# Tuning a nanobody against the DjlA N-terminal domain

The target is a co-chaperone DjlA N-terminal domain-containing protein from the Bacteroidota/Chlorobiota group.

Target sequence: MKTEAFQNLLLKSAISVMACDGSIDDSEIAEIRNMADNEIYFMGFDIEKPFEETLGYIKENGKNAINEYLNELNQHQLNSKQELLLIEVLIRTIESDNKIEDSEIKFLQMVKSKLSVSEETIITQFPQQMKYLIDFHNYGLHEEFTDEIEFTSDN

Starting nanobody, numbered sequentially along the chain: QVQLVESGGGSVQAGGSLRLSCAASGSISSLNIVGWFRQAPGKEREGVAALRVREGFTYYANSVKGRFTVSLDNAKNTVYLQMNSLKPEDTALYYCAADVKWGSRRRFFRDADYWGQGTQVTVSA

A model of the two together, with the target as the first chain:
């Protein structure tokens, strides 16, 4: 996969995991922008238009946007290094607000199930995150993300 | 810990090429990210190119894509920046920088863990 297309996928991944717990507020948006400003993932990639388009699509389509993202992962030809970097971005995003929600863990496990890299390889790369990287609840066997997603002005 | 020493700077006419080198005193294979920054007089320091050491992914600022190439020689413990089709706007002090293993720092573009002293690149019209 080409660099800009992969960077767009990483951005979609970060927004999707952040949104999957039922809301995305200004502080969560700021955390994604902070990651883009301070970390290497998006160097040379103008995130603003793709960010607004992805966020708008999720706000309009809820869980359908999340399930479309998950189904599209099978369409990409990622190598093992790209798959591990995608997992790294998800971990960084999940940990950015110091709250690890069950819906985020479920999303991460479903992403893992779409990848070729093994759970053992992922845990070897990220040993400190083993407690939520092991799929104890078999979330990876789910065909669809079924948690409700709605954006609220108060939450 | 890790010392970074740049070399290869100099003066060149627009359209020319230069190759910068960044020699590391410690094992570069133990680092997470290595890269190049530049700072022109009166401007903020900006990232130019970067490489994830373990994965081999390379990244470039839009202003240098297609003209600059970052690479790594583990055997020589050296990072290179090949700079082609140079423009007067590329005139700057160029720094090599590096971050430690994943999880220690999250601010490569604001405050990398290790910095070189810089090497001057001057491109005349």
């Amino acid at each position: 996969m080409k660099t800009e297309a992969f960077q767009n996928l990483l951005l979609k991944s970060a927004i999707s995991v952040m949104a999957c717990d039922g809301s995305i507020d200004d502080s969560e948006i700021a955390e994604i922008r902070n990651m883009a400003d301070n970390e290497i993932y998006f160097m040379g990639f103008d995130i603003e238009k793709p960010f607004e388009e992805t966020l708008g699509y999720i706000k309009e389509n809820g869980k359908n946007a999340i399930n479309e993202y998950l189904n599209e992962l099978n369409q990409h030809q990622l190598n093992s290094k790209q798959e591990l970097l995608l997992i790294e971005v998800l971990i960084r995003t999940i940990e950015s607000d110091n709250k690890i929600e069950d819906s985020e863990i479920k999303f991460l496990q479903m992403v893992k199930s779409k990848l070729s890299v093994s759970e053992e390889t992922i845990i070897t790369q990220f040993p400190q995150q083993m407690k939520y990287l092991i799929d104890f609840h078999n979330y990876g066997l789910h065909e669809e993300f079924t948690d409700e997603i709605e954006f609220t002005s108060d939450n | 810990q890790v010392q970074l020493v740049e070399s290869g700077g100099g003066s060149v006419q627009a359209g020319g090429s230069l190759r910068l080198s960044c020699a590391a005193s410690g094992s570069i294979s133990s680092l997470n990210i290595v890269g190049w920054f530049r700072q022109a007089p009166g401007k903020e320091r900006e990232g130019v190119a970067a490489l994830r050491v373990r994965e081999g992914f390379t990244y470039y600022a839009n202003s240098v894509k297609g003209r600059f190439t970052v690479s790594l020689d583990n055997a020589k413990n050296t990072v290179y920046l090949q700079m082609n089709s140079l423009k007067p706007e590329d005139t700057a002090l160029y720094y090599c920088a590096a971050d430690v293993k994943w999880g220690s720092r999250r601010r490569f573009f604001r405050d990398a863990d290790y910095w070189g002293q810089g090497t001057q690149v001057t491109v005349s019209a």

All structures and outcomes here are computed predictions, and none rests on a measurement.

## Step 1

With Ile33→Val in CDR1 and Arg52→Tyr in CDR2, does the binder become less sticky than the starting design, our first baseline?

Prediction: Yes, far less sticky, so the baseline stands. Valine keeps isoleucine's contact with target Ile40. Tyrosine also meets Ile40 and reaches target Lys81 and Leu85, but it gives up arginine's salt bridge to target Glu88. Losing that charge pair is a plausible cause, though the smaller valine may contribute.

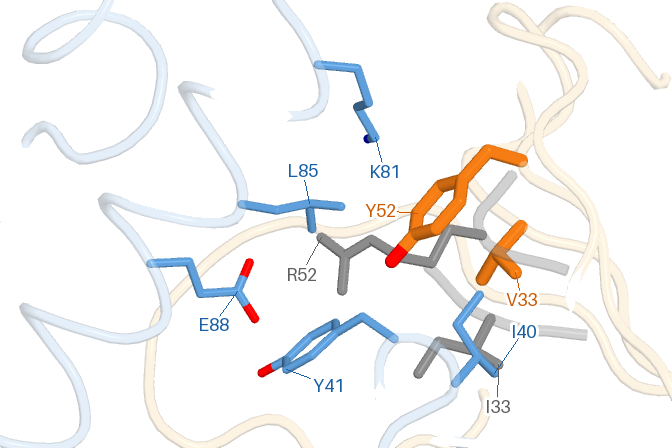
Arg52→Tyr and Ile33→Val near target Ile40, Lys81, Leu85 and Glu88, with old side chains gray, new ones orange and target residues blue. These views use one predicted model apiece and draw its polar contacts as dashes; the text follows the consensus of the predictions, so the two can differ.

## Step 2

Would Phe108→Ser with Phe109→Ser, both in CDR3, bind the target more weakly than the baseline, or more strongly?

Prediction: Much more weakly, most likely, and both are dropped. In the baseline, both phenylalanines form backbone hydrogen bonds with target Asn38, and Phe109 lies against target Asn38, Glu39, Ile40 and Met43. The variant has no reliable bound position. Serines could still offer backbone bonds, so the missing hydrophobic bulk is the likelier problem.

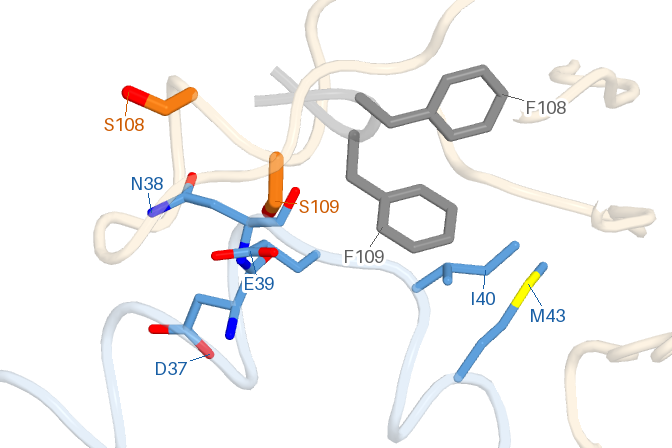
Phe108→Ser and Phe109→Ser, laid onto the earlier design's pose, beside target Asn38, Ile40 and Met43.

## Step 3

Might Phe57→Glu in CDR2 with Arg107→Leu in CDR3 be expected to bind more poorly?

Prediction: Yes, far poorer binding is expected, and neither is kept. Phe57 rests on a target helix at Lys81, Gln82 and Leu85, whereas Arg107 only brushes target Asn38. The variant cannot be placed with confidence. Replacing a ring with a charge on this partly greasy surface is the more obvious suspect, but the effects are not separated.

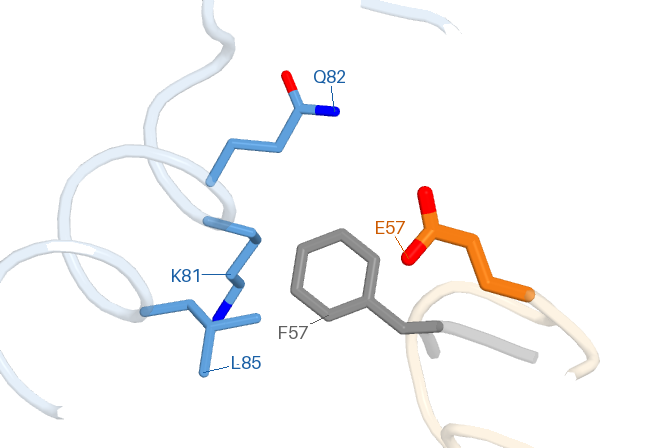
Phe57→Glu beside target Lys81, Gln82 and Leu85.

## Step 4

With Arg52→Tyr and Arg54→Gln in CDR2, does the binder lose stickiness?

Prediction: Yes, a great deal, so the baseline is unchanged. Arg54 merely grazes target Lys81 and Gln125, while Arg52 contacts target Ile40 and pairs with Glu88. No dependable pose emerges for the variant. Tyr52 has now accompanied a large predicted loss with different partners, which points toward the missing salt bridge or a poorly fitting ring.

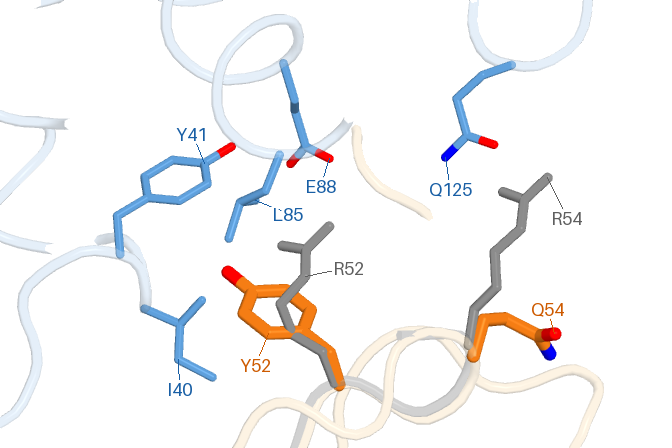
Arg52→Tyr and Arg54→Gln, laid onto the earlier design's pose, near target Ile40, Glu88 and Gln125.

## Step 5

Would Trp102→Phe with Asp111→Arg, both in CDR3, weaken binding or strengthen it?

Prediction: Weaken it greatly, most likely, and both are discarded. Trp102 nestles against target Ile91, Arg92 and Phe126; Asp111 has no steady target contact. The variant's placement is uncertain. Phenylalanine may be too small to replace the indole, but reversing the charge at 111 could also disturb the binder's own loop.

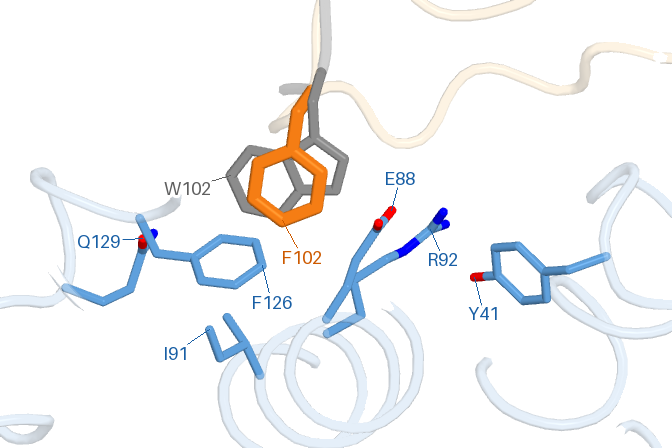
Trp102→Phe among target Ile91, Arg92 and Phe126.

## Step 6

Should we expect poorer binding from Arg105→Ser with Phe109→His in CDR3?

Prediction: Yes, binding should be poorer, so the baseline stays. Serine gives up only a faint contact with target Arg92. Histidine still meets target Asn38, but loses Phe109's backbone bond to it and its contacts with Glu39, Ile40 and Met43. The binder's Phe108 loses its backbone bond too. A smaller, more polar ring seems less able to anchor this stretch.

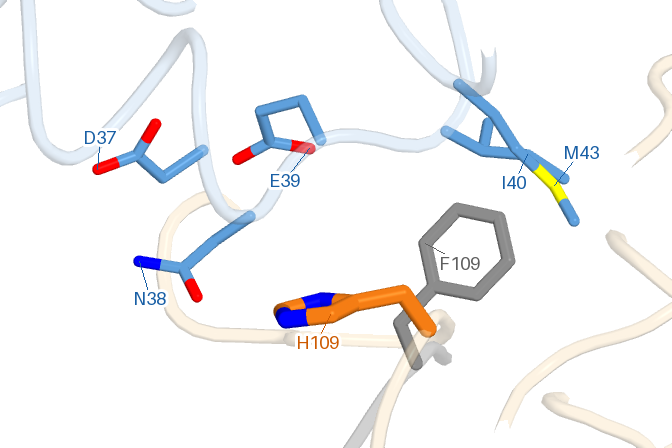
Phe109→His beside target Asn38, Glu39, Ile40 and Met43.

## Step 7

With Trp102→Thr alone, does the binder become less sticky toward the target?

Prediction: Yes, far less, and tryptophan is retained. The variant finds no convincing pose, and this time a single mutation is responsible. Threonine presumably cannot span target Ile91, Arg92 and Phe126 as the broad indole does.

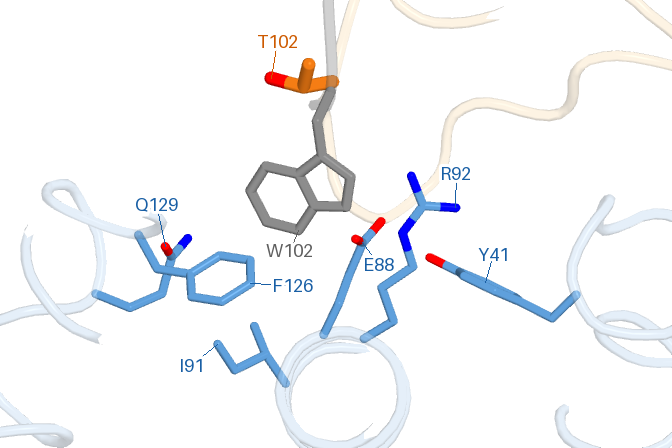
Trp102→Thr near target Ile91, Arg92 and Phe126.

## Step 8

Would the Phe57→Gln, Trp102→Ser variant bind more weakly than the baseline, or more strongly?

Prediction: Far more weakly, most likely, so it is set aside. Polar side chains replace the ring on target Lys81, Gln82 and Leu85 and the ring on target Ile91, Arg92 and Phe126, leaving no trustworthy pose. Step 7 suggests that losing tryptophan could be enough, so we learn little about Gln57.

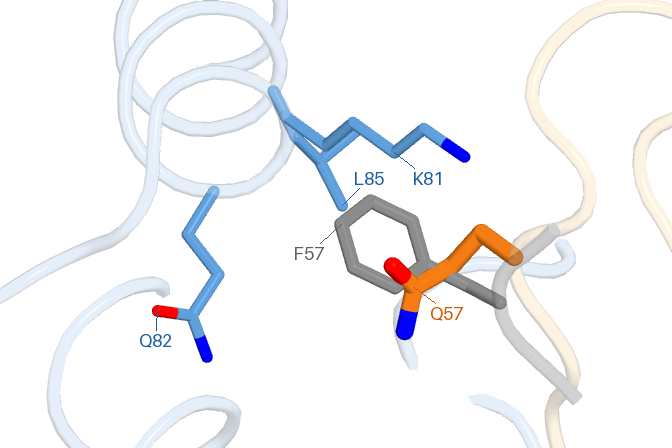
Phe57→Gln beside target Lys81, Gln82 and Leu85.

## Step 9

Might Tyr59→Phe in CDR2 with Arg107→Gly in CDR3 be expected to bind more poorly?

Prediction: No; it should bind better, and it becomes the baseline. Phe59 covers target Ile40, Tyr41 and Met43 just as tyrosine does. Gly107 skims target Asn38, like the arginine, and now Glu39. These similar contacts do not explain the gain. Shedding a hydroxyl may suit the hydrophobic patch, or glycine may let CDR3 settle.

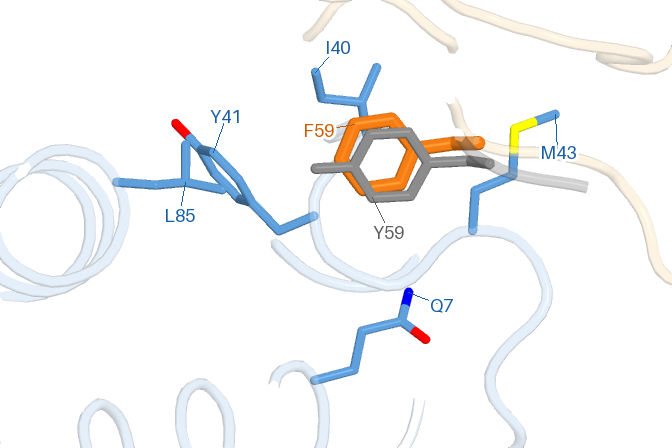
Tyr59→Phe against target Ile40, Tyr41 and Met43.

## Step 10

With Arg52→Ser and Gly107→Leu, is the binder less sticky than this new baseline?

Prediction: Yes, less sticky, and neither mutation carries forward. Serine hardly reaches target Ile40 and loses the salt bridge to Glu88. Leu107 makes only glancing contact with target Glu39 and Arg92. The binder's Phe57 gains target Phe6, while its Arg110 slips off target Asn38. The loss fits a need for arginine at 52, though leucine may share the blame.

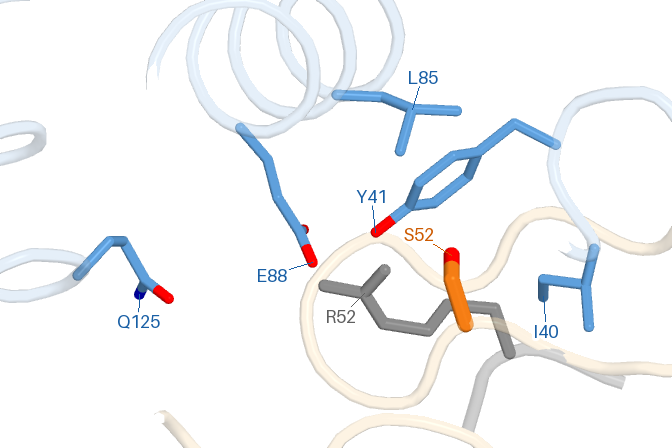
Arg52→Ser near target Ile40 and Glu88.

## Step 11

Would Gly103→Asn in CDR3 make binding weaker or stronger?

Prediction: Stronger, most likely, so Asn103 joins the baseline. Glycine's backbone hydrogen bond to target Arg92 disappears, and the binder's Trp102 makes one instead. Asparagine itself only brushes target Arg92 and Gln128. The gain belongs to this mutation, but the contacts leave its cause unclear; a shift in loop shape is one possibility.

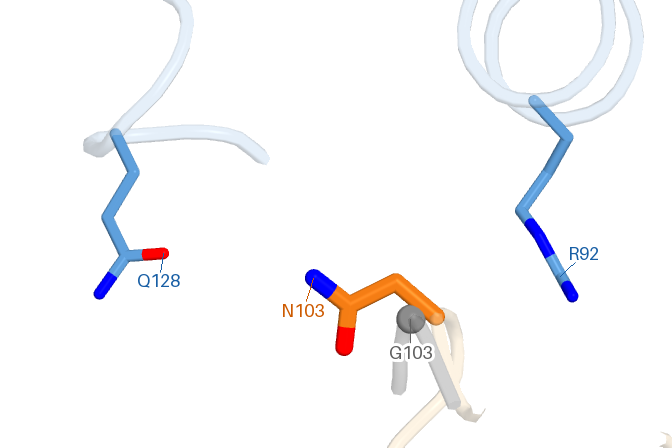
Gly103→Asn near target Arg92 and Gln128.

## Step 12

Is poorer binding to be expected from Phe109→Lys?

Prediction: Yes, much poorer, so phenylalanine stays. Lysine keeps the backbone bond to target Asn38 and lies against Asp37 and Asn38, but abandons Glu39, Ile40 and Met43. The binder's Trp102 trades its backbone bond to target Arg92 for a hydrogen bond to Glu88. Together with the serine and histidine variants, this suggests that position 109 needs hydrophobic coverage, even with acidic target residues nearby.

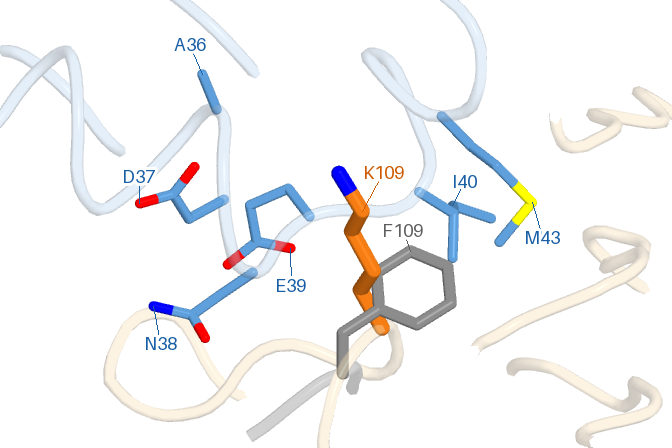
Phe109→Lys beside target Asp37, Asn38, Ile40 and Met43.

## Step 13

With Glu55→Leu in CDR2 and Asn103→Arg in CDR3, does the binder become less sticky?

Prediction: No, it becomes stickier, and both mutations enter the baseline. Glu55 hydrogen-bonds with target Lys81 and Gln125 but sits near the like-charged target Glu88. Leucine removes that repulsion and settles on target Leu84 and Leu85. Arg103 makes a backbone bond to target Arg92, and the binder's Ala50, Phe57 and Tyr60 gain contacts with target Ile40, Phe6 and Gly44, respectively. Leucine offers the clearer rationale, but neither mutation is tested alone.

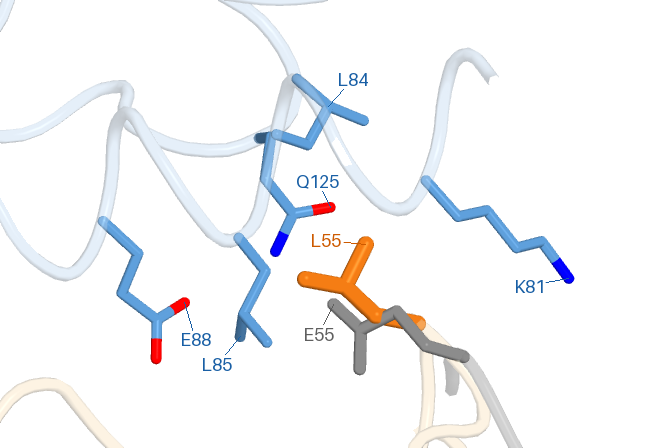
Glu55→Leu near target Lys81, Leu84, Leu85, Glu88 and Gln125.

## Step 14

Would Arg52→Ser with Phe57→Tyr bind more weakly than the baseline, or more strongly?

Prediction: More weakly, most likely, so both are left behind. Tyrosine preserves the ring's contacts with target Phe6, Lys81, Gln82 and Leu85. Serine again forfeits the bridge to target Glu88 and most of the contact with Ile40, and the binder's Tyr60 loses its backbone bond to target Gly44. The echo of step 10 makes Ser52 the likelier cause.

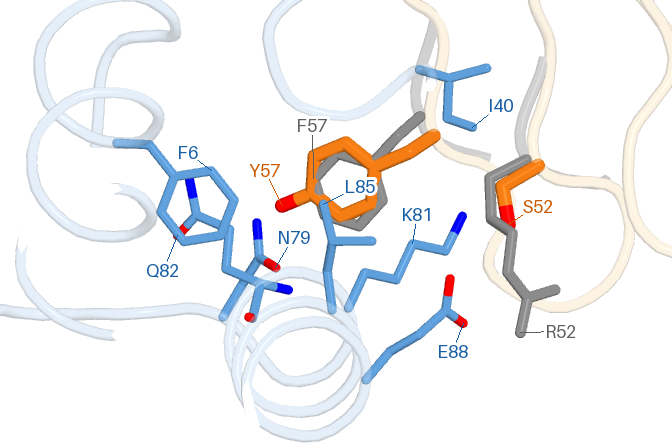
Phe57→Tyr and Arg52→Ser near target Phe6, Ile40, Lys81, Leu85 and Glu88.

## Step 15

Might Phe59→Met with Phe108→Leu be expected to bind more poorly?

Prediction: Yes, far more poorly, and the baseline holds. Methionine keeps target Ile40 and Met43 but exchanges Tyr41 for Gln7. Leu108 loses phenylalanine's contact with target Ile40 and its backbone bond to Asn38. The binder's framework residues Tyr60 and Lys65 lose their bonds to target Gly44, although Asn62 gains one. Both replacements are hydrophobic, so ring shape may matter at one or both positions.

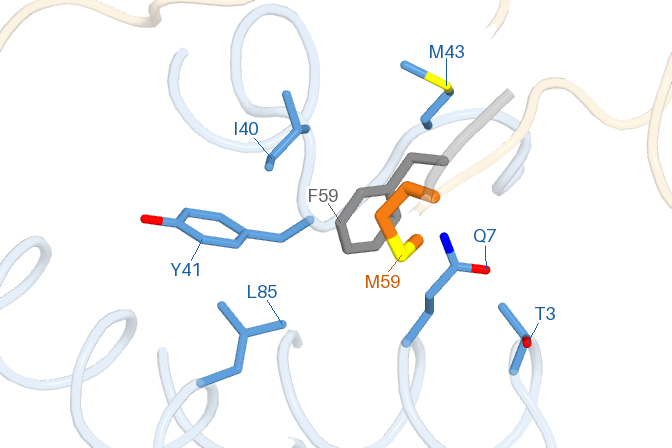
Phe59→Met near target Gln7, Ile40, Tyr41 and Met43.

## Step 16

With Ile33→Met and Leu55→Glu, does the binder lose stickiness?

Prediction: Yes, it becomes far less sticky, and neither is adopted. Methionine still touches target Ile40. Glutamate recovers its hydrogen bonds with target Lys81 and Gln125, but leaves Leu84 and Leu85 and again approaches Glu88. The binder's contacts from Phe57 to target Phe6 and from Tyr60 to target Gly44 also vanish. This supports leucine at 55, although Met33 may add to the loss.

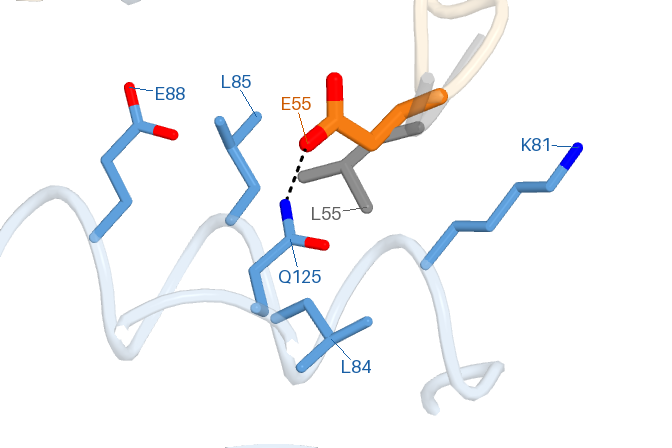
Leu55→Glu near target Lys81, Leu84, Leu85, Glu88 and Gln125.

## Step 17

Would Gly107→Ile with Phe108→His weaken binding or strengthen it?

Prediction: Weaken it sharply, most likely, so the baseline remains. Ile107, like glycine, has little contact with the target. His108 only grazes target Asn38 and Met43, losing the backbone bond to Asn38 and the contact with Ile40. The binder's Phe109 also detaches from target Asn38 and Glu39. A stiffer residue at 107, a more polar ring at 108, or both may displace the loop.

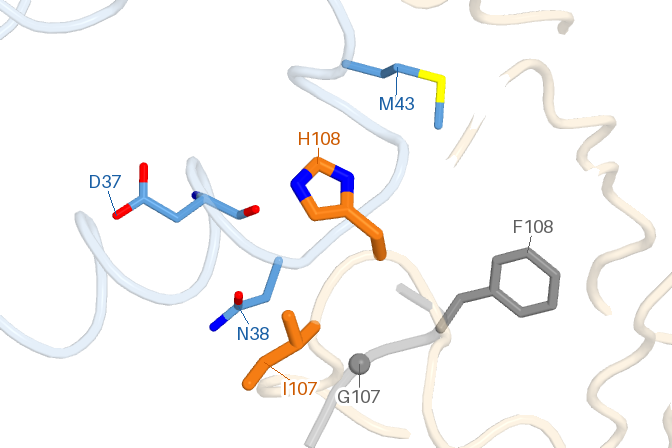
Phe108→His and Gly107→Ile near target Asp37, Asn38 and Met43, with the old binder laid onto the new pose.

## What this target wants

The best design is the baseline from step 13, carrying Glu55→Leu, Tyr59→Phe, Gly103→Arg and Arg107→Gly. It is predicted to bind far better than the start, with a confidently modelled interface.

Final sequence: QVQLVESGGGSVQAGGSLRLSCAASGSISSLNIVGWFRQAPGKEREGVAALRVRLGFTFYANSVKGRFTVSLDNAKNTVYLQMNSLKPEDTALYYCAADVKWRSRRGFFRDADYWGQGTQVTVSA

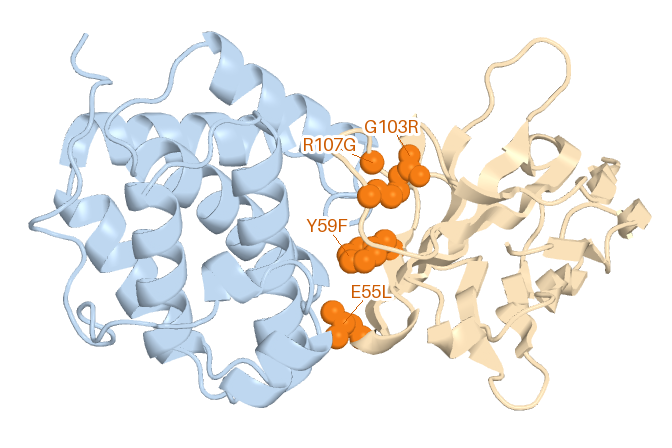
The final complex, with the target pale blue, the binder pale orange and side chains that differ from the start as orange spheres.

The predictions favor hydrophobic coverage of the target loop around Ile40 and Met43, supplied by binder Ile33, Ala50, Phe59, Phe108 and Phe109. Backbone bonds flank this patch, from binder positions 108 and 109 to target Asn38 and from Tyr60 to target Gly44.

Along the target helix from Lys81 to Glu95, they favor binder Phe57 and Leu55 over Leu85, Arg52 paired with Glu88, and Trp102 against Ile91, Arg92 and nearby Phe126. In the final model, that tryptophan also hydrogen-bonds to target Glu95, while the backbones of binder Arg103 and Ser104 bond to target Arg92.

The clearest things to avoid are a small side chain at binder position 102 and a charged one at 109, where single mutations bring large predicted losses. Paired mutations argue more tentatively for keeping arginine at 52, aromatic rings at 57, 59 and 108, and glycine at 107, and for keeping acidic side chains away from target Glu88.